# Tuning a minibinder against a RidA family protein

The starting design is a 76-residue minibinder that sets its strands and loops against a helix and neighbouring loops of its target, a RidA family protein from Mycobacteriales.

Target sequence: MSDNTIGSPPKPSGPYSPSVRRGNLVFTAGQCGYRADKTLADGFEAQTELALENLRAALAVSDATLADVVTVNVFLTDPGQFEAMNVIYSEFFGDHQPARTTVTVTLRPGVLFEINAQAVLS

Starting binder sequence: YRLVVLVEDKKGNRYIVDATFERDDSHVYAFTKITPDGRELTVTAVLNNRGDLAGLRAFPDGKLSKSKITVLEFEK

Structure prediction before any mutation:
């Protein structure tokens, strides 16, 4: 009775990798609050939460964890969201505090938050 | 690939997602189930470059959730 429906995964939408590993260095592509079906989560908080989980996934592709992250770049479309971002970000990273740069920029239509990371594997 | 997971939501409801899929260029695979009460449950699996399971997330009604997910079976 329970429907165990299987959805086909979407094909990659562009000529890039979620992350690239060179030796013990890992570099992620920018991660936004997209669901697996390529739709955006609704609103700043949901997009930020999902973008951070997408960052975790991108790191995991190259065998990295959040604890391996040394630097992140955060991109916001509205500087007024900086405090809201910090609340979600702090809960996500916990006691781990990589170097961080946050800038205000124009992002793809509807995207409110983007993050990438650089990690060093032990 | 075969993936079977048990998803337990915050209310204690339990759902089995049993998926068979072919690996392609993607690292994220989504499996959607309609629960008995008519809600949509999507589970996503992340595979690393070697094809090992590297992450699981649950999206009841399209929202990221802190549901408990237990892997019952994973086969390449």
């Amino acid at each position: 009775m329970s429907d165990n429906t299987i959805g086909s995964p979407p094909k990659p939408s562009g000529p890039y990798s979620p992350s690239v590993r060179r030796g013990n260095l890992v570099f992620t592509a920018g991660q936004c609050g997209y669901r697996a079906d390529k739709t955006l989560a609704d609103g700043f908080e949901a997009q930020t939460e999902l973008a951070l989980e997408n960052l975790r996934a991108a790191l995991a592709v190259s065998d990295a964890t959040l604890a391996d992250v040394v630097t992140v770049n955060v991109f916001l479309t509205d500087p007024g969201q900086f405090e809201a971002m910090n609340v979600i970000y702090s809960e996500f990273f916990g006691d781990h505090q990589p170097a961080r740069t946050t800038v205000t920029v124009t992002l793809r239509p509807g995207v409110l938050f983007e993050i990438n990371a650089q990690a060093v594997l032990s | 690939y075969r993936l079977v997971v048990l998803v337990e939501d915050k209310k204690g409801n339990r759902y089995i997602v049993d998926a068979t899929f072919e690996r392609d260029d993607s690292h994220v695979y989504a499996f959607t189930k309609i629960t008995p009460d008519g809600r949509e449950l999507t589970v996503t699996a992340v595979l690393n470059n070697r094809g090992d399971l590297a992450g699981l997330r649950a999206f009841p009604d399209g929202k990221l959730s802190k549901s408990k997910i237990t892997v019952l079976e994973f086969e390449k």

The binder's Val46, Ala54 and Phe59 rest on the target helix at Ala57, Ala60 and Leu50, respectively, while binder loops reach the target's Pro10, Pro18, Arg35 and Asp63. All structures and binding changes here are computed, not measured in a lab.

Each variant mutates the baseline, meaning the best binder so far.

## Isoleucine in place of Val17

Val17, on the binder's second strand, makes no steady target contact. Might isoleucine here be expected to weaken binding? No, predicted binding is similar, and the baseline stays.

Ile17 only grazes the target's Thr5, probably too lightly to matter. Elsewhere, binder Arg57 trades its hydrogen bond to the target's Asn54 for a salt bridge with Glu53.

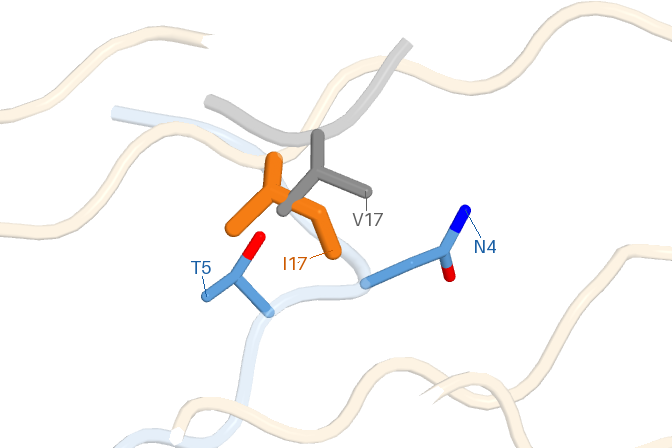
Isoleucine (orange) in place of Val17 (gray), with the target's Asn4 and Thr5 in blue. Dashes in these pictures mark polar contacts in a single prediction; only those that persist from model to model count as bonds in the text.

## Arginines in place of Val28 and Gly62

Val28, on the third strand, brushes the target's Pro10, while the loop residue Gly62 hydrogen-bonds through its backbone to the target's Arg35. How does a variant with arginine at both stack up against the baseline? Far behind in predicted binding, so it is dropped.

No reliable bound arrangement emerges, leaving no contacts to show which mutation is responsible.

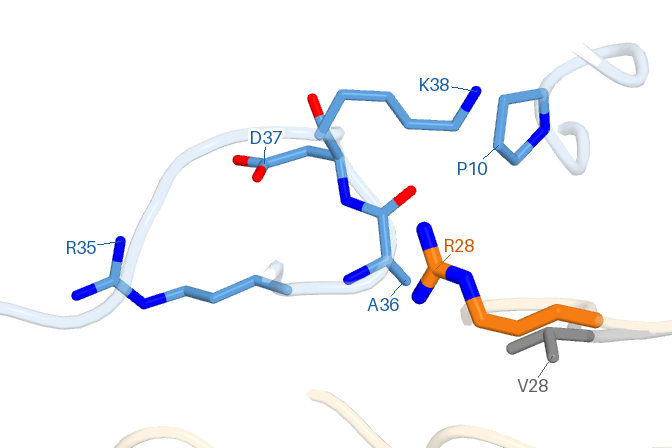
Arginine in place of Val28, overlaid on the baseline's pose, with target residues including Pro10, Arg35 and Asp37.

## Arginine in place of Val28

This time only Val28, with its light touch on the target's Pro10, changes. True or false: arginine here should loosen binding. True, and by a large predicted margin.

The complex cannot be modelled with confidence, and the baseline stands. Perhaps a long, charged side chain is hard to accommodate in the interface as it is.

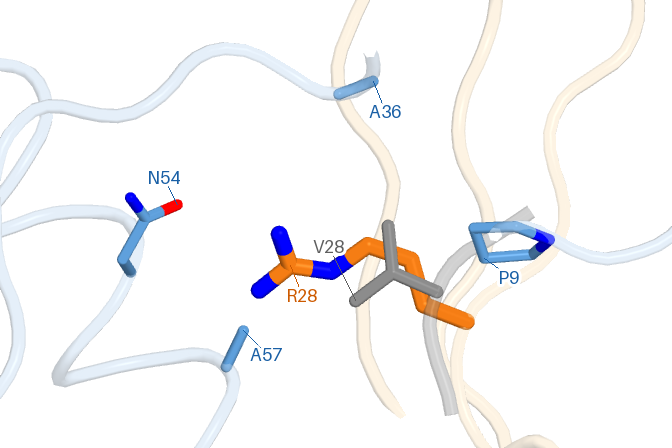
Arginine in place of Val28, with the target's Pro9, Ala36, Asn54 and Ala57.

## Aspartate in place of His27

His27 sits in a binder loop, against the target's Pro18 and Val61. Is aspartate a favourable change? No, it is predicted to be strongly unfavourable and is discarded.

The variant finds no convincing position on the target. A short, charged carboxylate is probably a poor substitute for a ring lying against two nonpolar side chains.

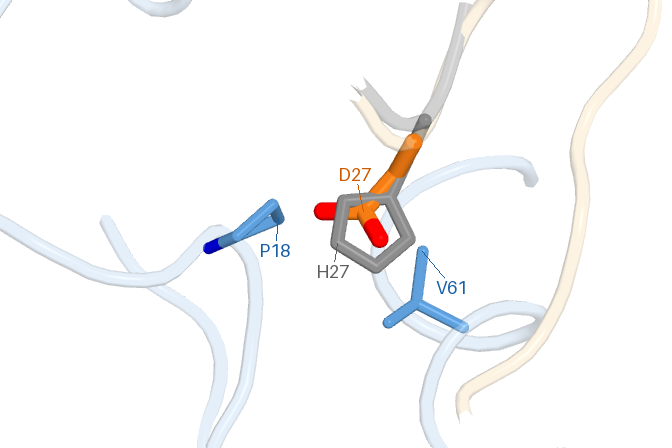
Aspartate in place of His27, with the target's Pro18 and Val61.

## Arginine in place of Val28, tyrosine in place of Gly55

Val28 skims the target's Pro10, and Gly55, on the fifth strand, has no steady partner. Might arginine and tyrosine here be expected to bind more poorly? No, the variant should bind better, and it becomes the baseline.

Arg28 hydrogen-bonds to the target's Asn54. Tyr55 lies along the target's Glu53, Arg56 and Ala57 and hydrogen-bonds to Glu53. Since Arg28 alone fares badly, tyrosine makes the difference in this pairing, perhaps by steadying a pose in which arginine finds a partner. Tyrosine without Arg28 is untested.

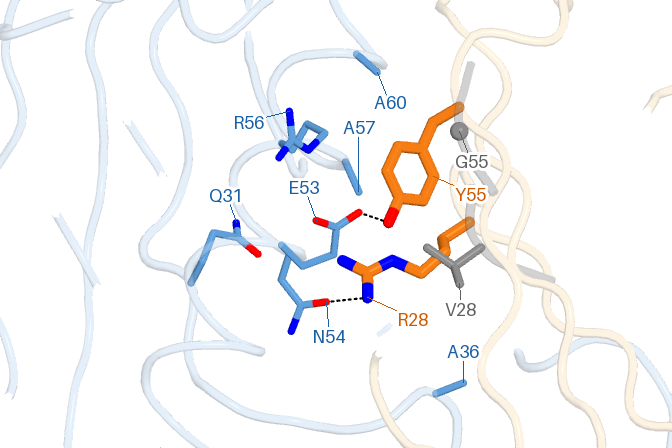
Tyrosine in place of Gly55 and arginine in place of Val28, with target residues including Glu53, Asn54, Arg56 and Ala57.

## Serine in place of Glu40, phenylalanine in place of Tyr55

Glu40, on the fourth strand, has no lasting target contact, whereas Tyr55 rests on the helix and bonds to the target's Glu53. How does the serine and phenylalanine variant compare? Its predicted binding falls far behind, so the baseline holds.

No dependable pose is found. Phenylalanine lacks tyrosine's hydroxyl, making the lost hydrogen bond a plausible cause, though Ser40 may contribute.

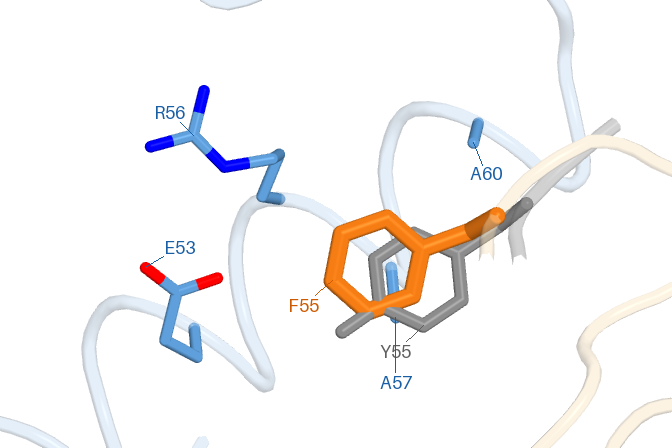
Phenylalanine in place of Tyr55, with the target's Glu53, Arg56, Ala57 and Ala60.

## Arginine in place of Lys33, tyrosine in place of Phe59

Lys33, on the third strand, grazes the target's Asp3 and Asn4, and Phe59, on the fifth, leans on its Leu50. True or false: arginine and tyrosine here should bind less tightly. True, predicted binding is weaker, and neither is kept.

Arg33 still only skims the target, Tyr59 keeps the leucine contact, and binder Asp25 gains a salt bridge with the target's Lys11. These contacts do not explain the decline.

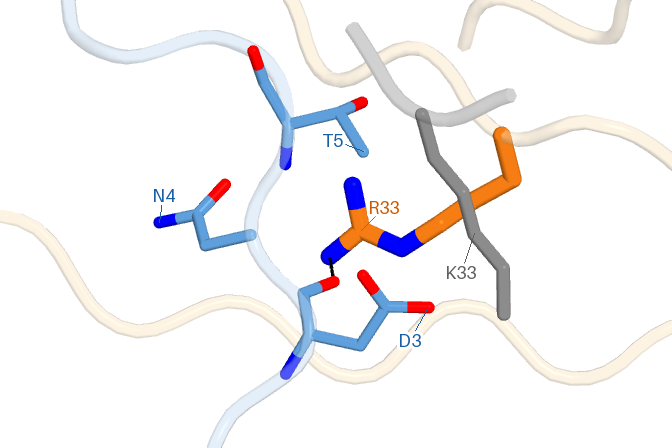
Arginine in place of Lys33, with the target's Asp3, Asn4 and Thr5.

## Arginine in place of Tyr55

Tyr55 covers the target's Glu53, Arg56 and Ala57. Would arginine be a favourable replacement? No, predicted binding is far worse, so tyrosine stays.

The binder's placement becomes uncertain. Arginine could in principle pair with the target's Glu53, but it gives up the ring and may be repelled by the target's Arg56.

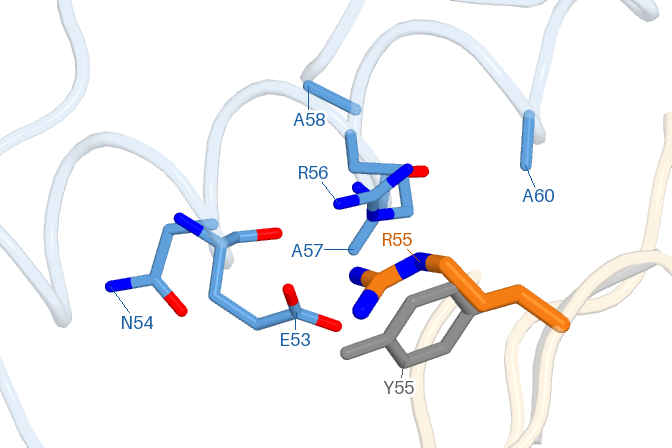
Arginine in place of Tyr55, overlaid on the baseline's pose, with target residues including Glu53, Arg56 and Ala57.

## Methionine in place of Arg57, arginine in place of Gly62

Arg57, on the fifth strand, forms a salt bridge with the target's Glu53 but sits near its positive Arg56. Gly62 now just brushes the target's Arg35. Might methionine and arginine here be expected to weaken binding? No, it should be far stronger, and both join the baseline.

Arg62 lies against the target's Arg35 despite their like charges, with a backbone hydrogen bond to it. It also makes a salt bridge with the target's Asp37 and a hydrogen bond to Thr39. Met57 touches the helix lightly. The new loop contacts and reduced repulsion at the helix may both help, but their shares cannot be separated.

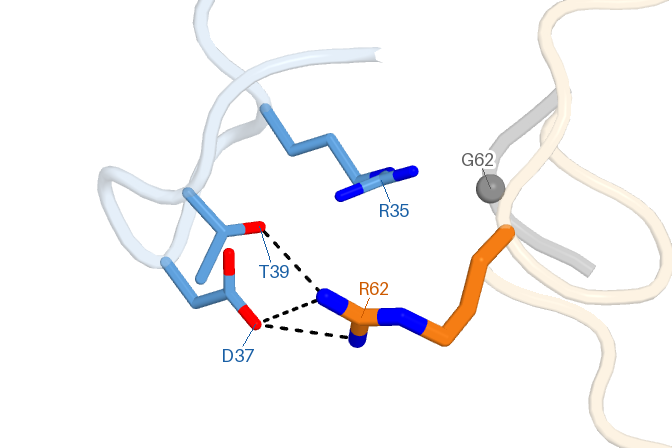
Arginine in place of Gly62, with the target's Arg35, Asp37 and Thr39.

## Phenylalanine in place of Pro60

Pro60, on the fifth strand, makes no steady target contact. How does phenylalanine stack up against it? Ahead in predicted binding, making this variant the baseline.

Phe60 has no consistent target partner either, so contacts do not explain the gain. Proline restricts the backbone and lacks an amide hydrogen, so replacing it may let the strand settle better.

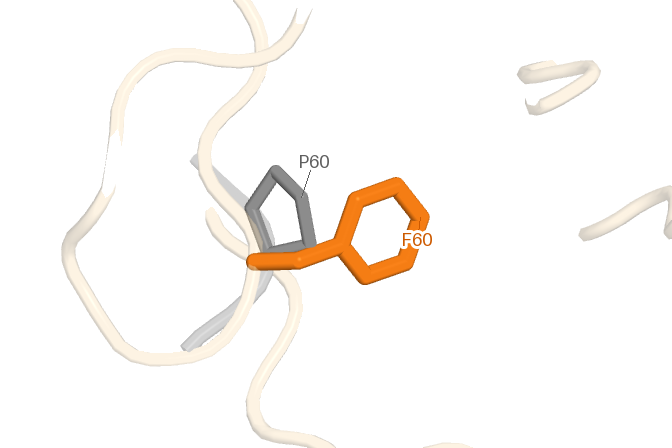
Phenylalanine in place of Pro60, with no target residue close enough to draw.

## Glutamate in place of Asp24, phenylalanine in place of Asn48

Both positions lie in binder loops. Asp24 has no regular partner, while Asn48 touches the target's Val61 and hydrogen-bonds to its Asp63. True or false: glutamate and phenylalanine here should loosen binding. True, the predicted loss is large, and both are dropped.

Glu24 reaches the target's Pro9, and Phe48 rests on its Ala60, Val61 and Asp63. Replacing a carboxylate's hydrogen-bond partner with a nonpolar ring may outweigh the added packing, although neither mutation is tested alone.

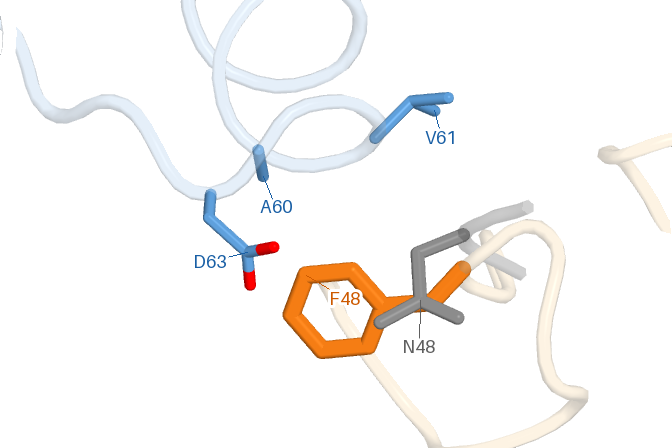
Phenylalanine in place of Asn48, with the target's Ala60, Val61 and Asp63.

## Serine in place of Ala30

Ala30, on the third strand, lightly touches the target's Pro10 and Ala36. Is serine a helpful change? No, it is predicted to be very harmful, so alanine stays.

No trustworthy bound structure results. The added hydroxyl may land in a snug, nonpolar spot with nothing to bond to.

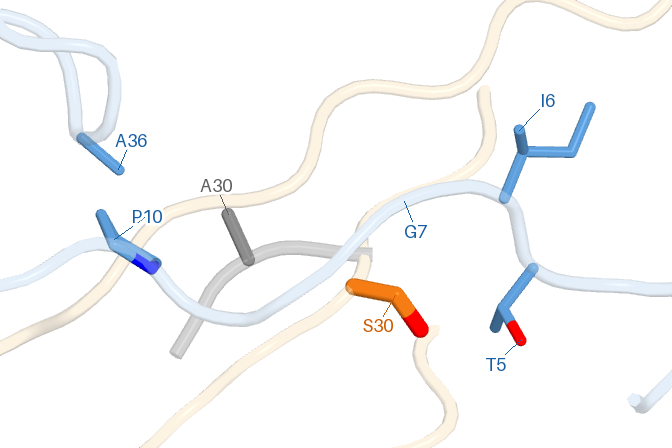
Serine in place of Ala30, overlaid on the baseline's pose, with target residues including Ile6, Pro10 and Ala36.

## Valine in place of Arg50

From a binder loop, Arg50 forms a salt bridge with the target's Asp63. Might valine be expected to bind more poorly? Yes, much poorer binding is expected, and the baseline is unchanged.

The variant has no well-defined pose. Short, uncharged valine cannot make the salt bridge, which suggests that this pairing helps anchor the loop.

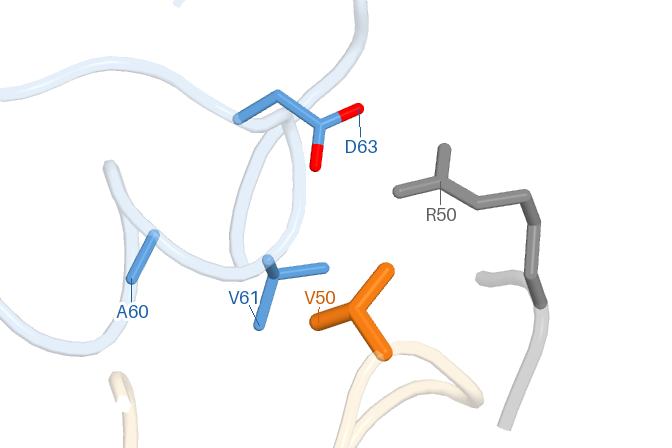
Valine in place of Arg50, overlaid on the baseline's pose, with the target's Ala60, Val61 and Asp63.

## Valine in place of Arg28, tyrosine in place of Phe59

Arg28 hydrogen-bonds to the target's Asn54, and Phe59 sits against its Leu50. Where does a variant with valine and tyrosine here stand? Far behind the baseline in predicted binding, so it is set aside.

Val28 merely grazes the target's Pro9 and Ala36, while Tyr59 contacts its Arg35 and Leu50. The lost hydrogen bond may matter, but Tyr59 also appears in an earlier losing variant and could share the blame.

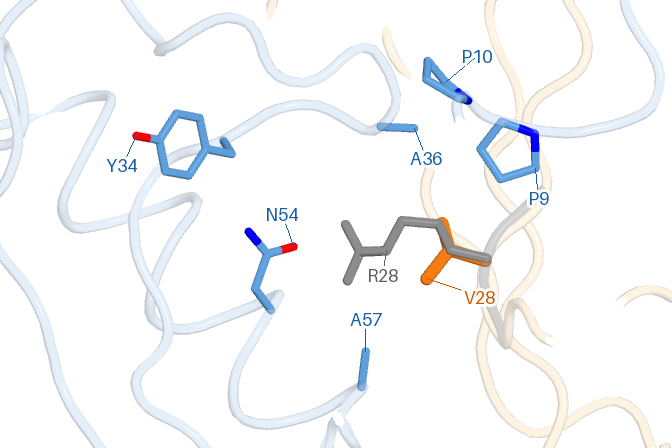
Valine in place of Arg28, with target residues including Pro9, Ala36 and Asn54.

## Arginine in place of Tyr29

Tyr29, on the third strand, rests against the target's Pro9. True or false: arginine here should bind less tightly. False, predicted binding is roughly equal, and the baseline keeps tyrosine.

Arg29 brushes the target's Pro10. Binder Phe31 loses its contact with the target's Thr5, while binder Asn49 gains a backbone hydrogen bond to the target's Val61. These shifts may offset one another.

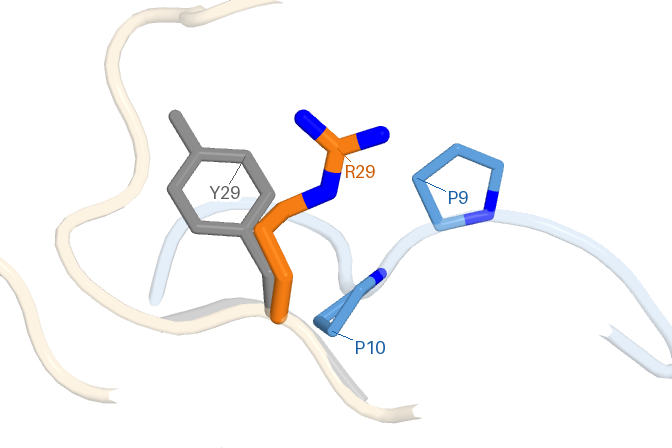
Arginine in place of Tyr29, with the target's Pro9 and Pro10.

## Phenylalanine in place of Asn49, arginine in place of Tyr55

The loop residue Asn49 skims the target's Val61, while Tyr55 bonds to its Glu53 and lies on its Arg56 and Ala57. Are phenylalanine and arginine favourable here? No, the pair is predicted to be strongly unfavourable and is not kept.

No clear binding mode emerges. Arg55 alone fares similarly on an earlier baseline, so losing tyrosine may be explanation enough, and the effect of Phe49 is unknown.

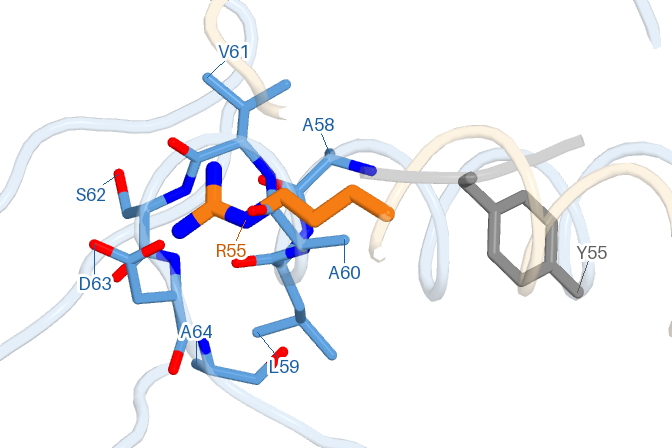
Arginine in place of Tyr55, overlaid on the baseline's pose, with target residues including Ala60, Val61 and Asp63.

## The resulting design

The best design has arginine in place of Val28, tyrosine in place of Gly55, methionine in place of Arg57, phenylalanine in place of Pro60 and arginine in place of Gly62. Its interface is confidently modelled, and it is predicted to bind far better than the start.

Final binder sequence: YRLVVLVEDKKGNRYIVDATFERDDSHRYAFTKITPDGRELTVTAVLNNRGDLAYLMAFFDRKLSKSKITVLEFEK

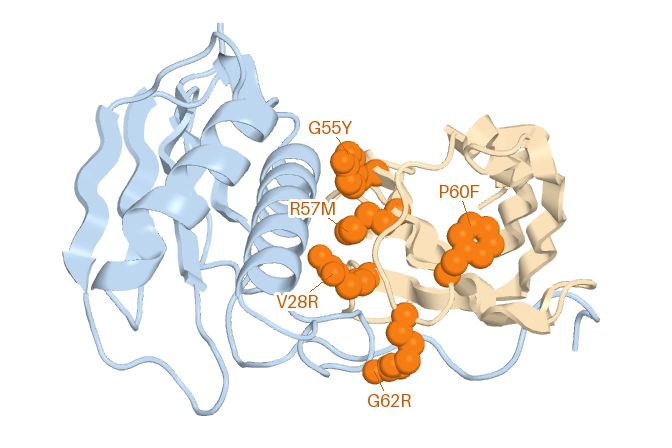
The final complex, with the target pale blue, the binder pale orange and the mutated side chains as orange spheres.

## What this target wants

Along the target helix, the predictions favour tyrosine at binder position 55, offering both a ring and a hydrogen bond to the target's Glu53. Binder Arg28 reaches the target's Asn54, but succeeds only in designs that also carry Tyr55. The binder's Val46, Ala54 and Phe59 supply nonpolar packing nearby.

At the target's loops, the favoured design uses complementary polar groups: binder Asn48 and Arg50 for the target's Asp63, and binder Arg62, introduced together with Met57, for the target's Asp37 and Thr39. The predictions also prefer the binder's His27 ring, its small Ala30 and, without any steady target contact, Phe60. Binder positions 17 and 29 tolerate the mutations tried.

In the binder, the predictions argue against aspartate at 27, serine at 30, valine at 50 and arginine at 55. Phenylalanine at 48 or 55 and tyrosine at 59 also look unpromising, though that evidence comes only from paired mutations.